# Substitutions in a nanobody designed against a bacterial BolA family transcriptional regulator

The starting design is a 117-residue nanobody (VHH) that the model cannot seat with any confidence on its target, a bacterial BolA family transcriptional regulator.

Target sequence: MNLDNKIKSRLSKVMDIDYLSINNDTDKHVNHKNYDGGGHIELEIVSSAFEGLSILDQHKLVYKALEGMIKKEIHALAIKTTSTSDWKKE

Starting nanobody: QLQLVESGGGLVQAGGSLRLSCTASGSTYLMGWFRQGPGKEREFVAYIAWDRGRTEYADSVKGRFTISRDNAKNTLYLQMNSLKSEDTAVYYCAAPEVRKGIDIKVWGKGTRVTVSS

Structure prediction before any mutation:
Amino acid sequence: MNLDNKIKSRLSKVMDIDYLSINNDTDKHVNHKNYDGGGHIELEIVSSAFEGLSILDQHKLVYKALEGMIKKEIHALAIKTTSTSDWKKE
Amino acid sequence: QLQLVESGGGLVQAGGSLRLSCTASGSTYLMGWFRQGPGKEREFVAYIAWDRGRTEYADSVKGRFTISRDNAKNTLYLQMNSLKSEDTAVYYCAAPEVRKGIDIKVWGKGTRVTVSS
């Protein structure tokens, strides 16, 4: 299972996904010293599971879903989350 | 960059039907319809989510409008039945900007729907 599919699978266990963008920009952040092989992942998610949660708690849901992948397949993780109701607003 | 082009608008009598289309230049996951009536702010009409195709509608259109998507054609549809004069508006297709942030929407230029009595 490739990294994107693994991330999608993990997130789907804890939330309905209205929108998911997974960007692996490891090439953008590759260090000329030592490349460690881990991914630099940017996630953008819209979900109804985020309704009523603070930004911190929304991000905690994402981190919990990806438990076990952090500091292994994912070395750097940037997260942007929005509830479905917030997306419906202009 | 993702581009959205709406079509299918026109003049229709109250009680009639129209189907709007929105063709996307690339794959997108969450898509929605919004509309702006004369002198009003743009308002939500309907969306369809990528995951399992979940849909939601504004209360004012529930039971009359149906959103659907053909992923092979990157095309979003809005079937509008039992049209009323208050449905007169410019209808816009919207999606999140891919790789630019989910708080930024890509908008089409709109298609005008006029419902006459």

Nothing here is measured: the structures are computed, and each outcome is a judgment of the predicted interface. Numbering runs sequentially along each chain, without an antibody scheme, and residues belong to the nanobody unless marked as the target's. Each trial is compared with the parent sequence, meaning the best design up to that point.

## Trial 1: A49R+K105E

A49R+K105E is predicted to be harmful. It adds a long positive side chain and reverses a charge elsewhere, but neither version docks reliably, so contacts cannot explain the result.

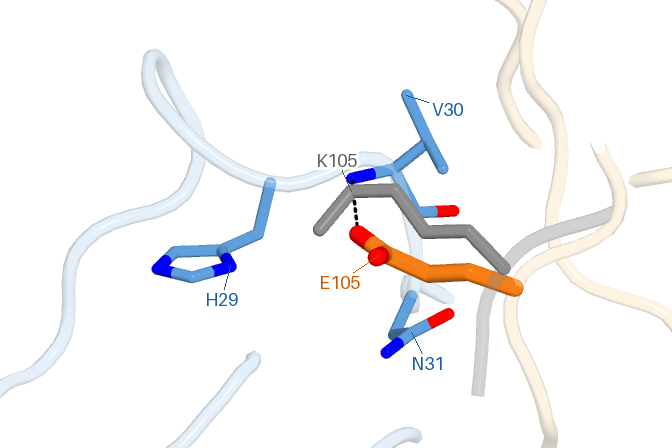
K105E near target H29, V30 and N31, with the old binder laid onto the new pose, the old side chain gray, the new one orange and target residues blue. Each close-up shows one of several predicted models, with close polar atoms joined by dashes; the text follows the consensus of the predictions, so the two can differ.

## Trial 2: W50N+K105L

W50N+K105L is expected to give a weaker binder. A large aromatic becomes a small amide and a lysine turns hydrophobic, while the placement stays uncertain.

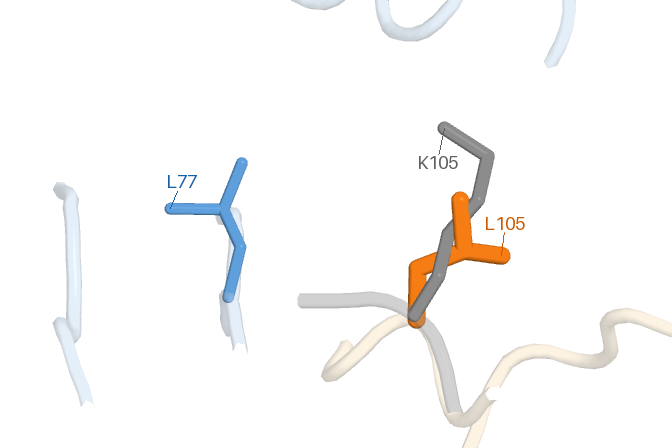
K105L near target L77, with the old binder laid onto the new pose.

## Trial 3: Y29L

Y29L makes binding less likely, by the model. Leucine removes the ring and its hydroxyl, and there is still no dependable pose to interpret.

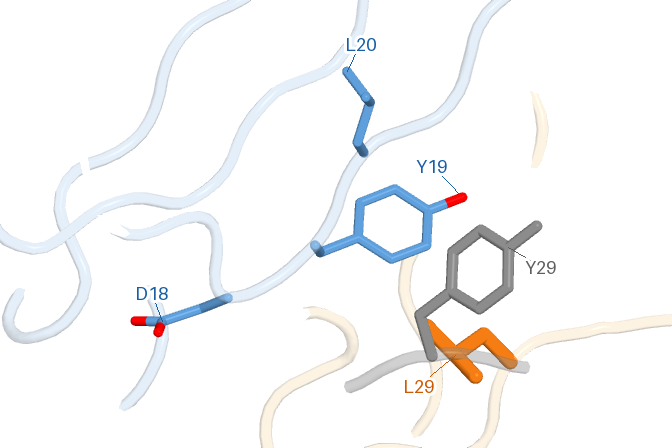
Y29L with target D18, Y19 and L20.

## Trial 4: P96Y+D103Q

P96Y+D103Q is predicted to be harmful. The third binding loop (CDR3) loses a rigid proline and a negative charge, without settling on the target.

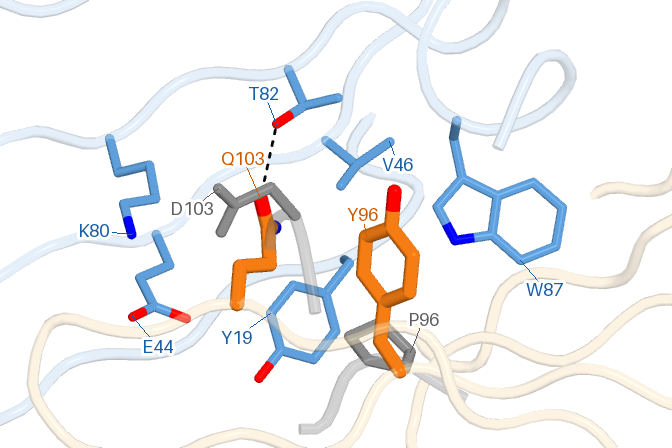
P96Y+D103Q with target Y19, E44, K80 and W87.

## Trial 5: P96M

With P96M alone, a weaker binder is expected. Proline may help shape CDR3, though no trustworthy contacts are available to check that.

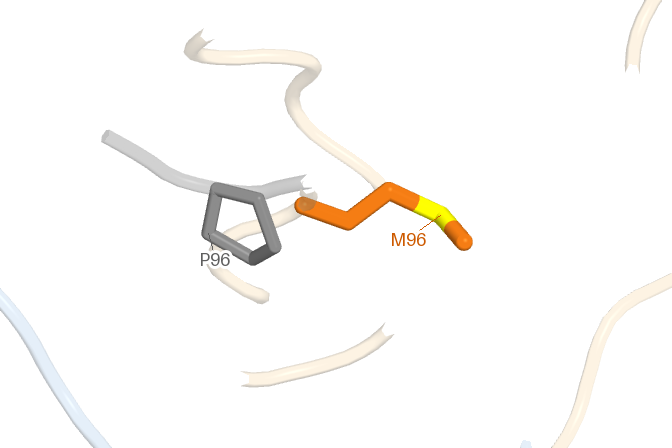
P96M, with the old binder laid onto the new pose and no target residue close enough to draw.

## Trial 6: Y47N+E56Y

The model finds Y47N+E56Y less likely to bind. One tyrosine goes and another replaces an acid, with docking still unresolved. The starting design remains the parent sequence.

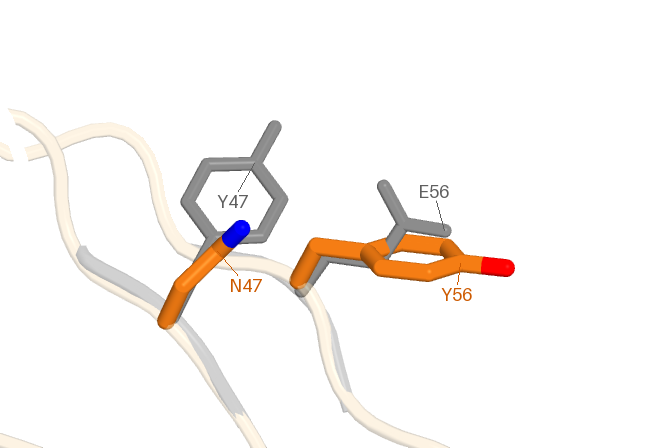
Y47N+E56Y, with the old binder laid onto the new pose and no target residue in drawing range.

## Trial 7: Y29Q

Y29Q is expected to give a far stronger binder and becomes the parent sequence. The nanobody now takes a defined position, with Q29 resting against target Y19 and hydrogen bonding to the backbone of target L20.

Both target residues lie in a strand, whose exposed backbone is a natural partner for glutamine's flexible amide. Leucine's side chain cannot make that bond, and tyrosine probably has the wrong reach and shape, which would fit all three residues seen here.

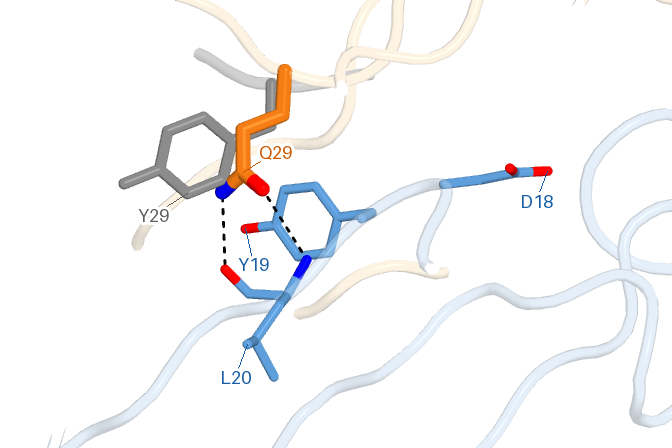
Y29Q with target D18, Y19 and L20.

## Trial 8: R52K+E97A

R52K+E97A is predicted to be harmless but no better, so it is not kept. R52 forms a salt bridge with target D16 that lysine does not maintain, and neither residue at 97 holds a lasting contact. Meanwhile, the G101 backbone bonds to target E44 and I102 meets target T81, possibly offsetting the loss.

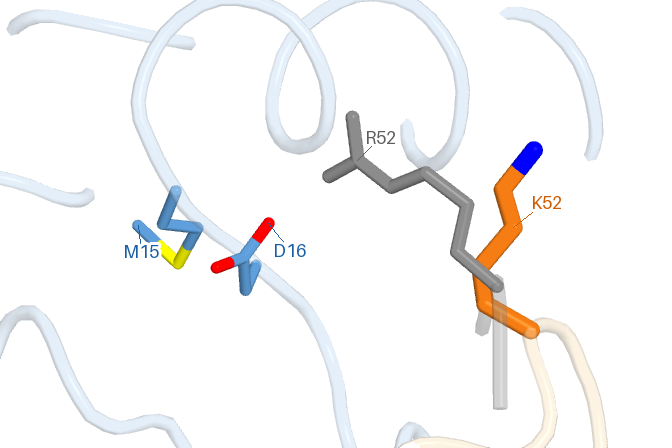
R52K with target M15 and D16.

## Trial 9: Y47E+A94M

By the model, Y47E+A94M is far less likely to bind. In the parent sequence, Y47 hydrogen bonds to target D18 and lies against target D18, T84, W87 and K88, while A94 just grazes target W87. The variant no longer docks reliably. Losing the ring or crowding position 94 could each be responsible.

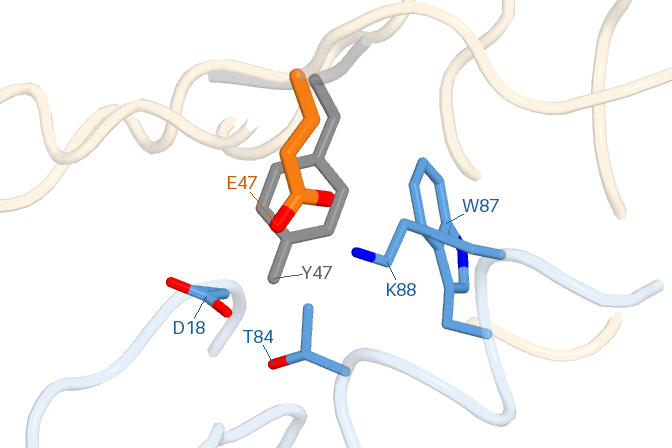
Y47E with target D18, T84, W87 and K88.

## Trial 10: L30M+D51V

L30M+D51V is predicted to be harmful. Methionine keeps leucine's contacts with target Y19, V46 and W87 and adds target D18. Valine removes a negative charge close to target D16, but only brushes target I17, where aspartate made fuller contact.

Elsewhere, I102 gains target T81, while Y47 loses its packing against target W87 and E56 against target K88. Those losses may outweigh the relief of charge repulsion.

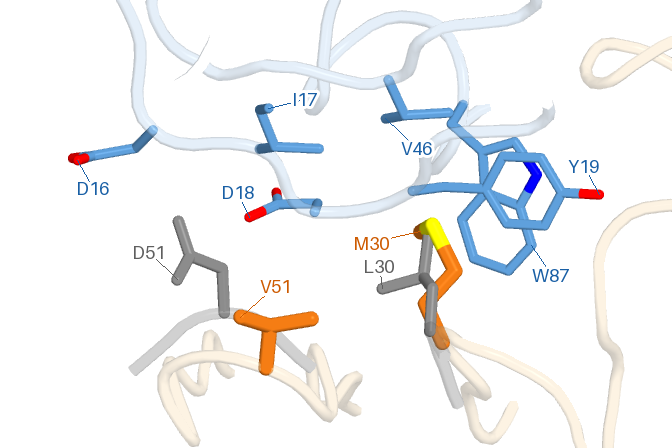
L30M+D51V with target D16, I17, D18, Y19, V46 and W87.

## Trial 11: E97I

E97I is predicted to be harmless, with no gain, and the parent sequence stands. Neither side chain engages the target steadily. The bridge from R52 to target D16 disappears again without evident cost, suggesting that it contributes little.

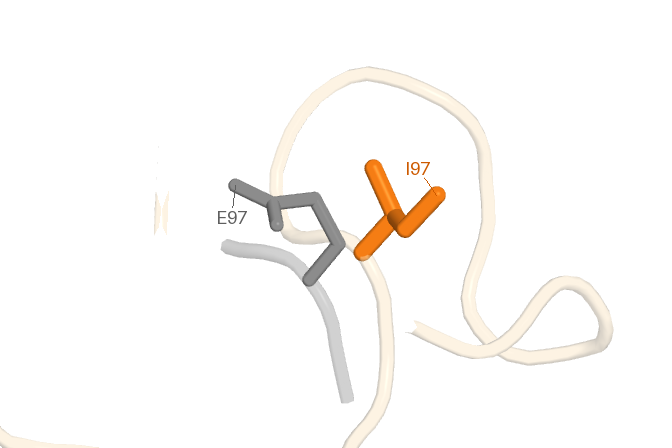
E97I, with no target residue close enough to draw.

## Trial 12: Y47G+D103T

A far weaker binder is expected from Y47G+D103T. Glycine gives up all of the tyrosine's contacts, and position 103 trades a salt bridge with target K80 for a hydrogen bond to target E44. I102 also leaves target Y19, E44 and I45, although L30 and V98 gain some packing. Stripping away the ring is a plausible cause, but the pair does not isolate it.

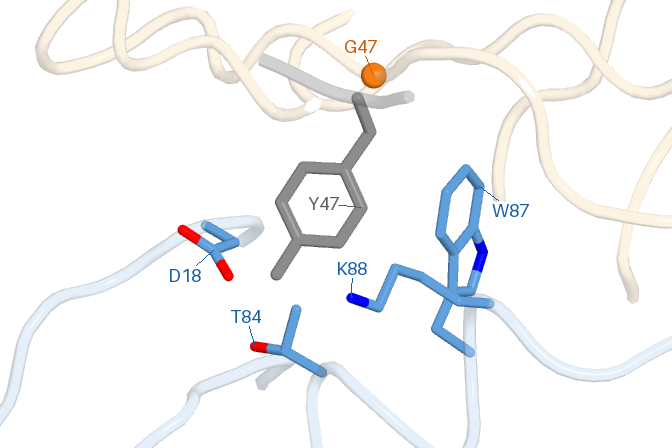
Y47G with target D18, T84, W87 and K88.

## Trial 13: A49S+D103L

A49S+D103L is predicted to be helpful, and both substitutions join the parent sequence. Leucine abandons the salt bridge to target K80 and settles against target Y19 and E44. Serine touches target D18 more lightly than alanine does.

The neighbours also shift. L30 exchanges target Y19 and V46 for packing and a backbone-to-backbone bond with target D18, Y47 loses its bond to that aspartate, and R54 pairs with target D16. A hydrophobic side chain may suit the target's Y19 ring, but either substitution could drive the gain.

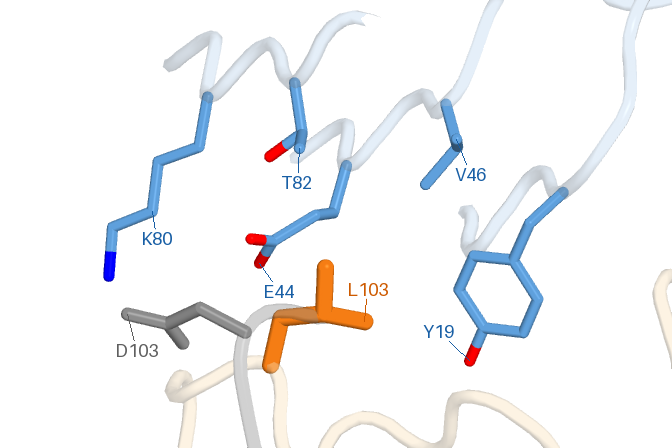
D103L with target Y19, E44, V46, K80 and T82.

## Trial 14: Y47D

Y47D leaves binding about as likely, by the model, and is not carried forward. Packing against target T84 and K88 gives way to a hydrogen bond with target W87. E56 now leans on target K88, while A94 loses target W87. In this background, position 47 apparently does not need a ring, a reason for caution in blaming it for the earlier paired results.

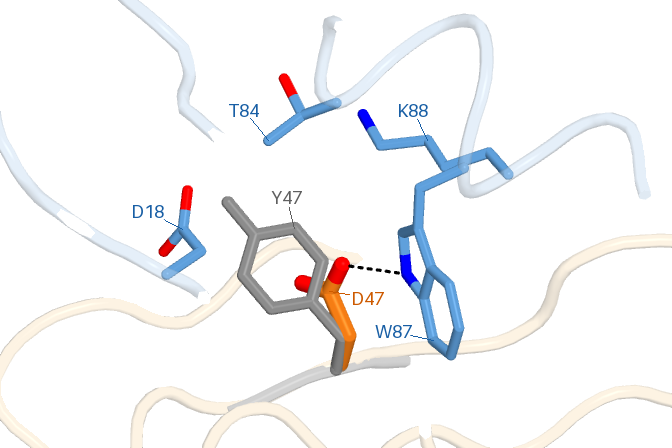
Y47D with target D18, T84, W87 and K88.

## Trial 15: G32L+E56Y

G32L+E56Y is predicted to be very harmful. Leucine presses on target W87, which glycine hardly reaches, but F34 and A94 lose that tryptophan. Tyrosine sacrifices the salt bridge from E56 to target K88 and only skims target S48. Crowding and the lost charge pair could both matter, and new packing by S49, R54 and L103 does not compensate.

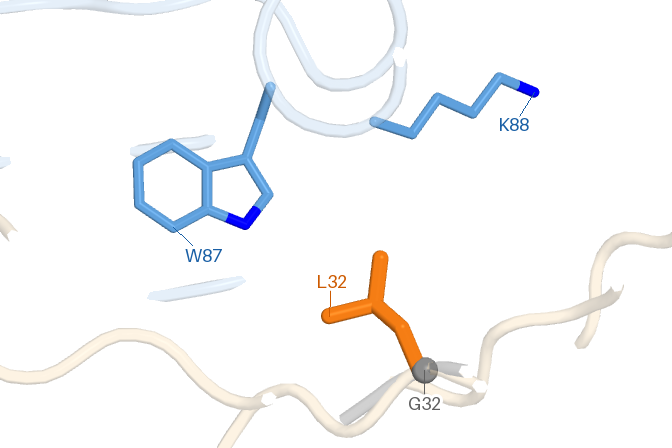
G32L with target W87 and K88.

## Trial 16: Y47Q+P96Y

The model rates Y47Q+P96Y far less likely to bind. Beforehand, Y47 contacts target T84 and K88, and P96 sits against target Y19 and W87. Afterward, no convincing pose remains. Since position 47 tolerates aspartate, the bulky replacement for proline is the likelier cause, though that is an inference.

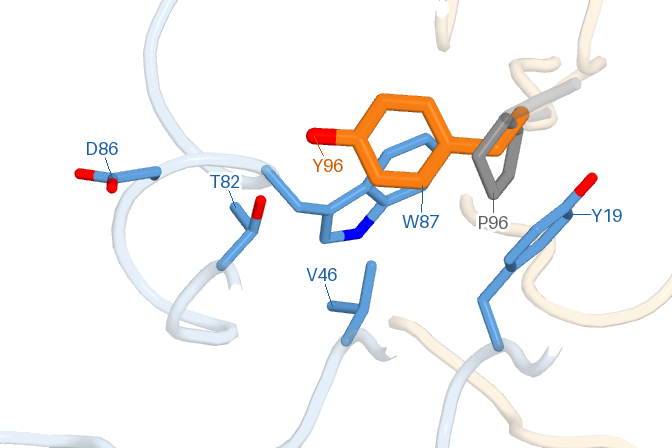
P96Y with target Y19, V46, T82, D86 and W87.

## Trial 17: Q29M+G101K

Q29M+G101K is expected to make a weaker binder. Methionine touches target Y19 and L20 but loses glutamine's bond to the target backbone. K101 keeps glycine's backbone bond to target K80 and adds packing and a salt bridge with target E42. The missing amide at 29 is a reasonable explanation, although lysine may carry its own cost.

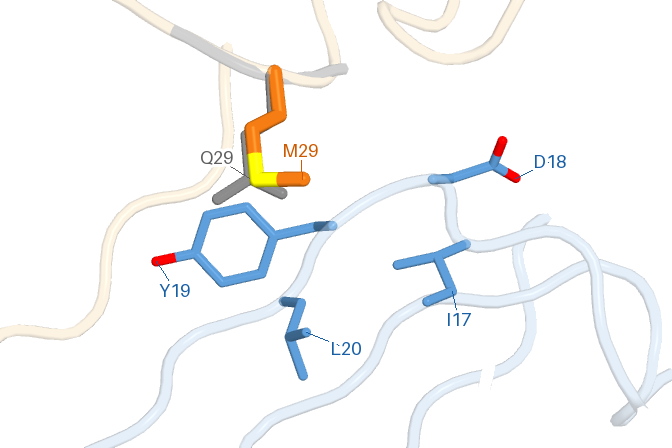
Q29M with target I17, D18, Y19 and L20.

## Trial 18: P96A+V98S

P96A+V98S is predicted to be harmful. Alanine still meets target Y19 and W87. Serine keeps the backbone bond to target Y19, but replaces valine's packing against target Y19, S21 and E44 with a hydrogen bond to that glutamate.

L30 and Y47 regain some earlier contacts, while L30 loses its backbone bond to target D18, and A94 and K105 lose packing. A looser loop with less hydrophobic cover may explain the decline.

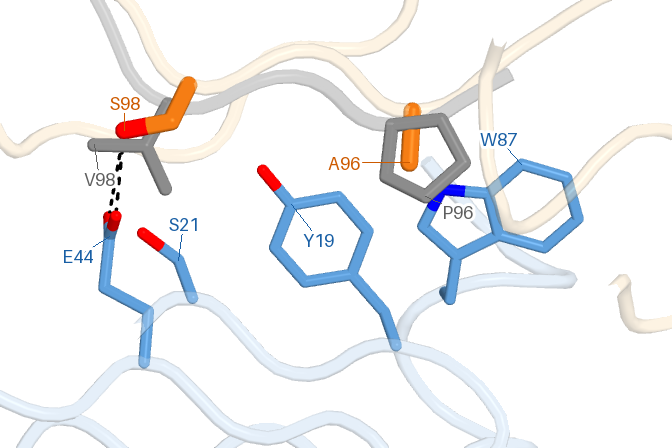
P96A+V98S with target Y19, S21, E44 and W87.

## Trial 19: W50G+I102N

W50G+I102N is expected to give a stronger binder and is kept. Neither W50 nor I102 has a persistent target contact in the parent sequence. G50 now bonds backbone to backbone with target D18, N102 hydrogen bonds to target K80, and R54 adds a bond to target S48.

Removing tryptophan may let the backbone approach, while asparagine offers the target lysine a polar partner. The two contributions cannot be separated.

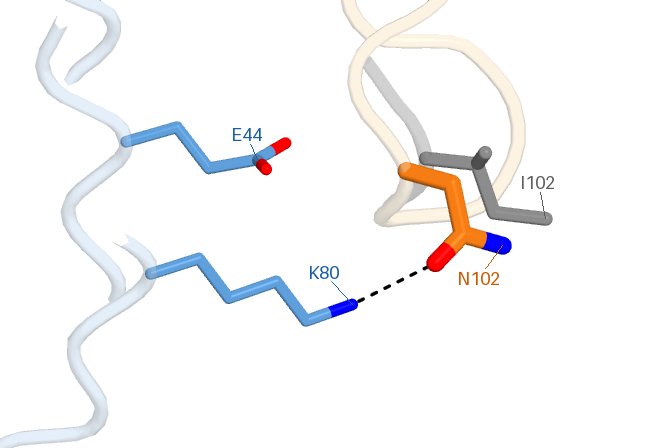
I102N with target E44 and K80.

## The design with Y29Q+A49S+W50G+I102N+D103L

The top-ranked variant has a confidently predicted interface and is expected to be a far stronger binder than the start.

Final nanobody: QLQLVESGGGLVQAGGSLRLSCTASGSTQLMGWFRQGPGKEREFVAYISGDRGRTEYADSVKGRFTISRDNAKNTLYLQMNSLKSEDTAVYYCAAPEVRKGNLIKVWGKGTRVTVSS

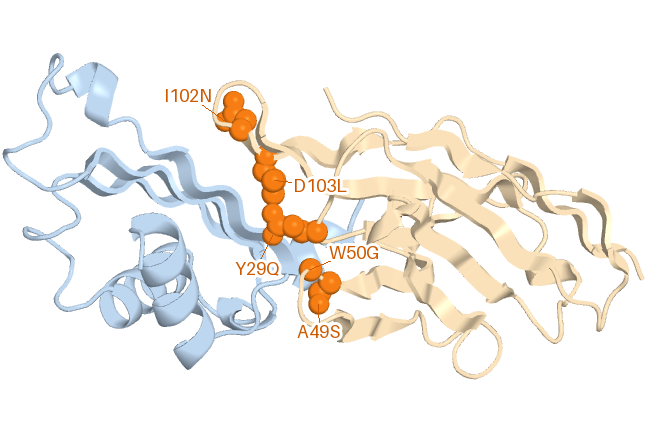
The whole final complex, with the target pale blue, the binder pale orange and side chains that differ from the start as orange spheres.

## What the predictions favor against this target

The predictions favor hydrogen bonds along the target strand at D18, Y19 and L20. Glutamine at 29 has the clearest support, as the only substitution predicted to help on its own. The backbones of L30, G50 and V98 bond to the same stretch.

They also favor compact hydrophobic side chains around target Y19 and W87: P96, V98 and L103 against the tyrosine, and L30 and P96, with aromatic F34, against the tryptophan. Polar partners complete the site. E56 pairs with target K88, R54 with target D16 and D18, and N102 with target K80, while K105 bonds to the backbone at the target's C-terminus. These roles rest on modelled contacts and, at most, paired substitutions.

Position 97 appears permissive, the R52 salt bridge looks dispensable, and position 47 accepts aspartate in the one background tested. The predictions argue against replacing P96 or putting a hydrophobic residue at 29. With less certainty, they also disfavor bulk at 32, tyrosine at 56 and serine at 98.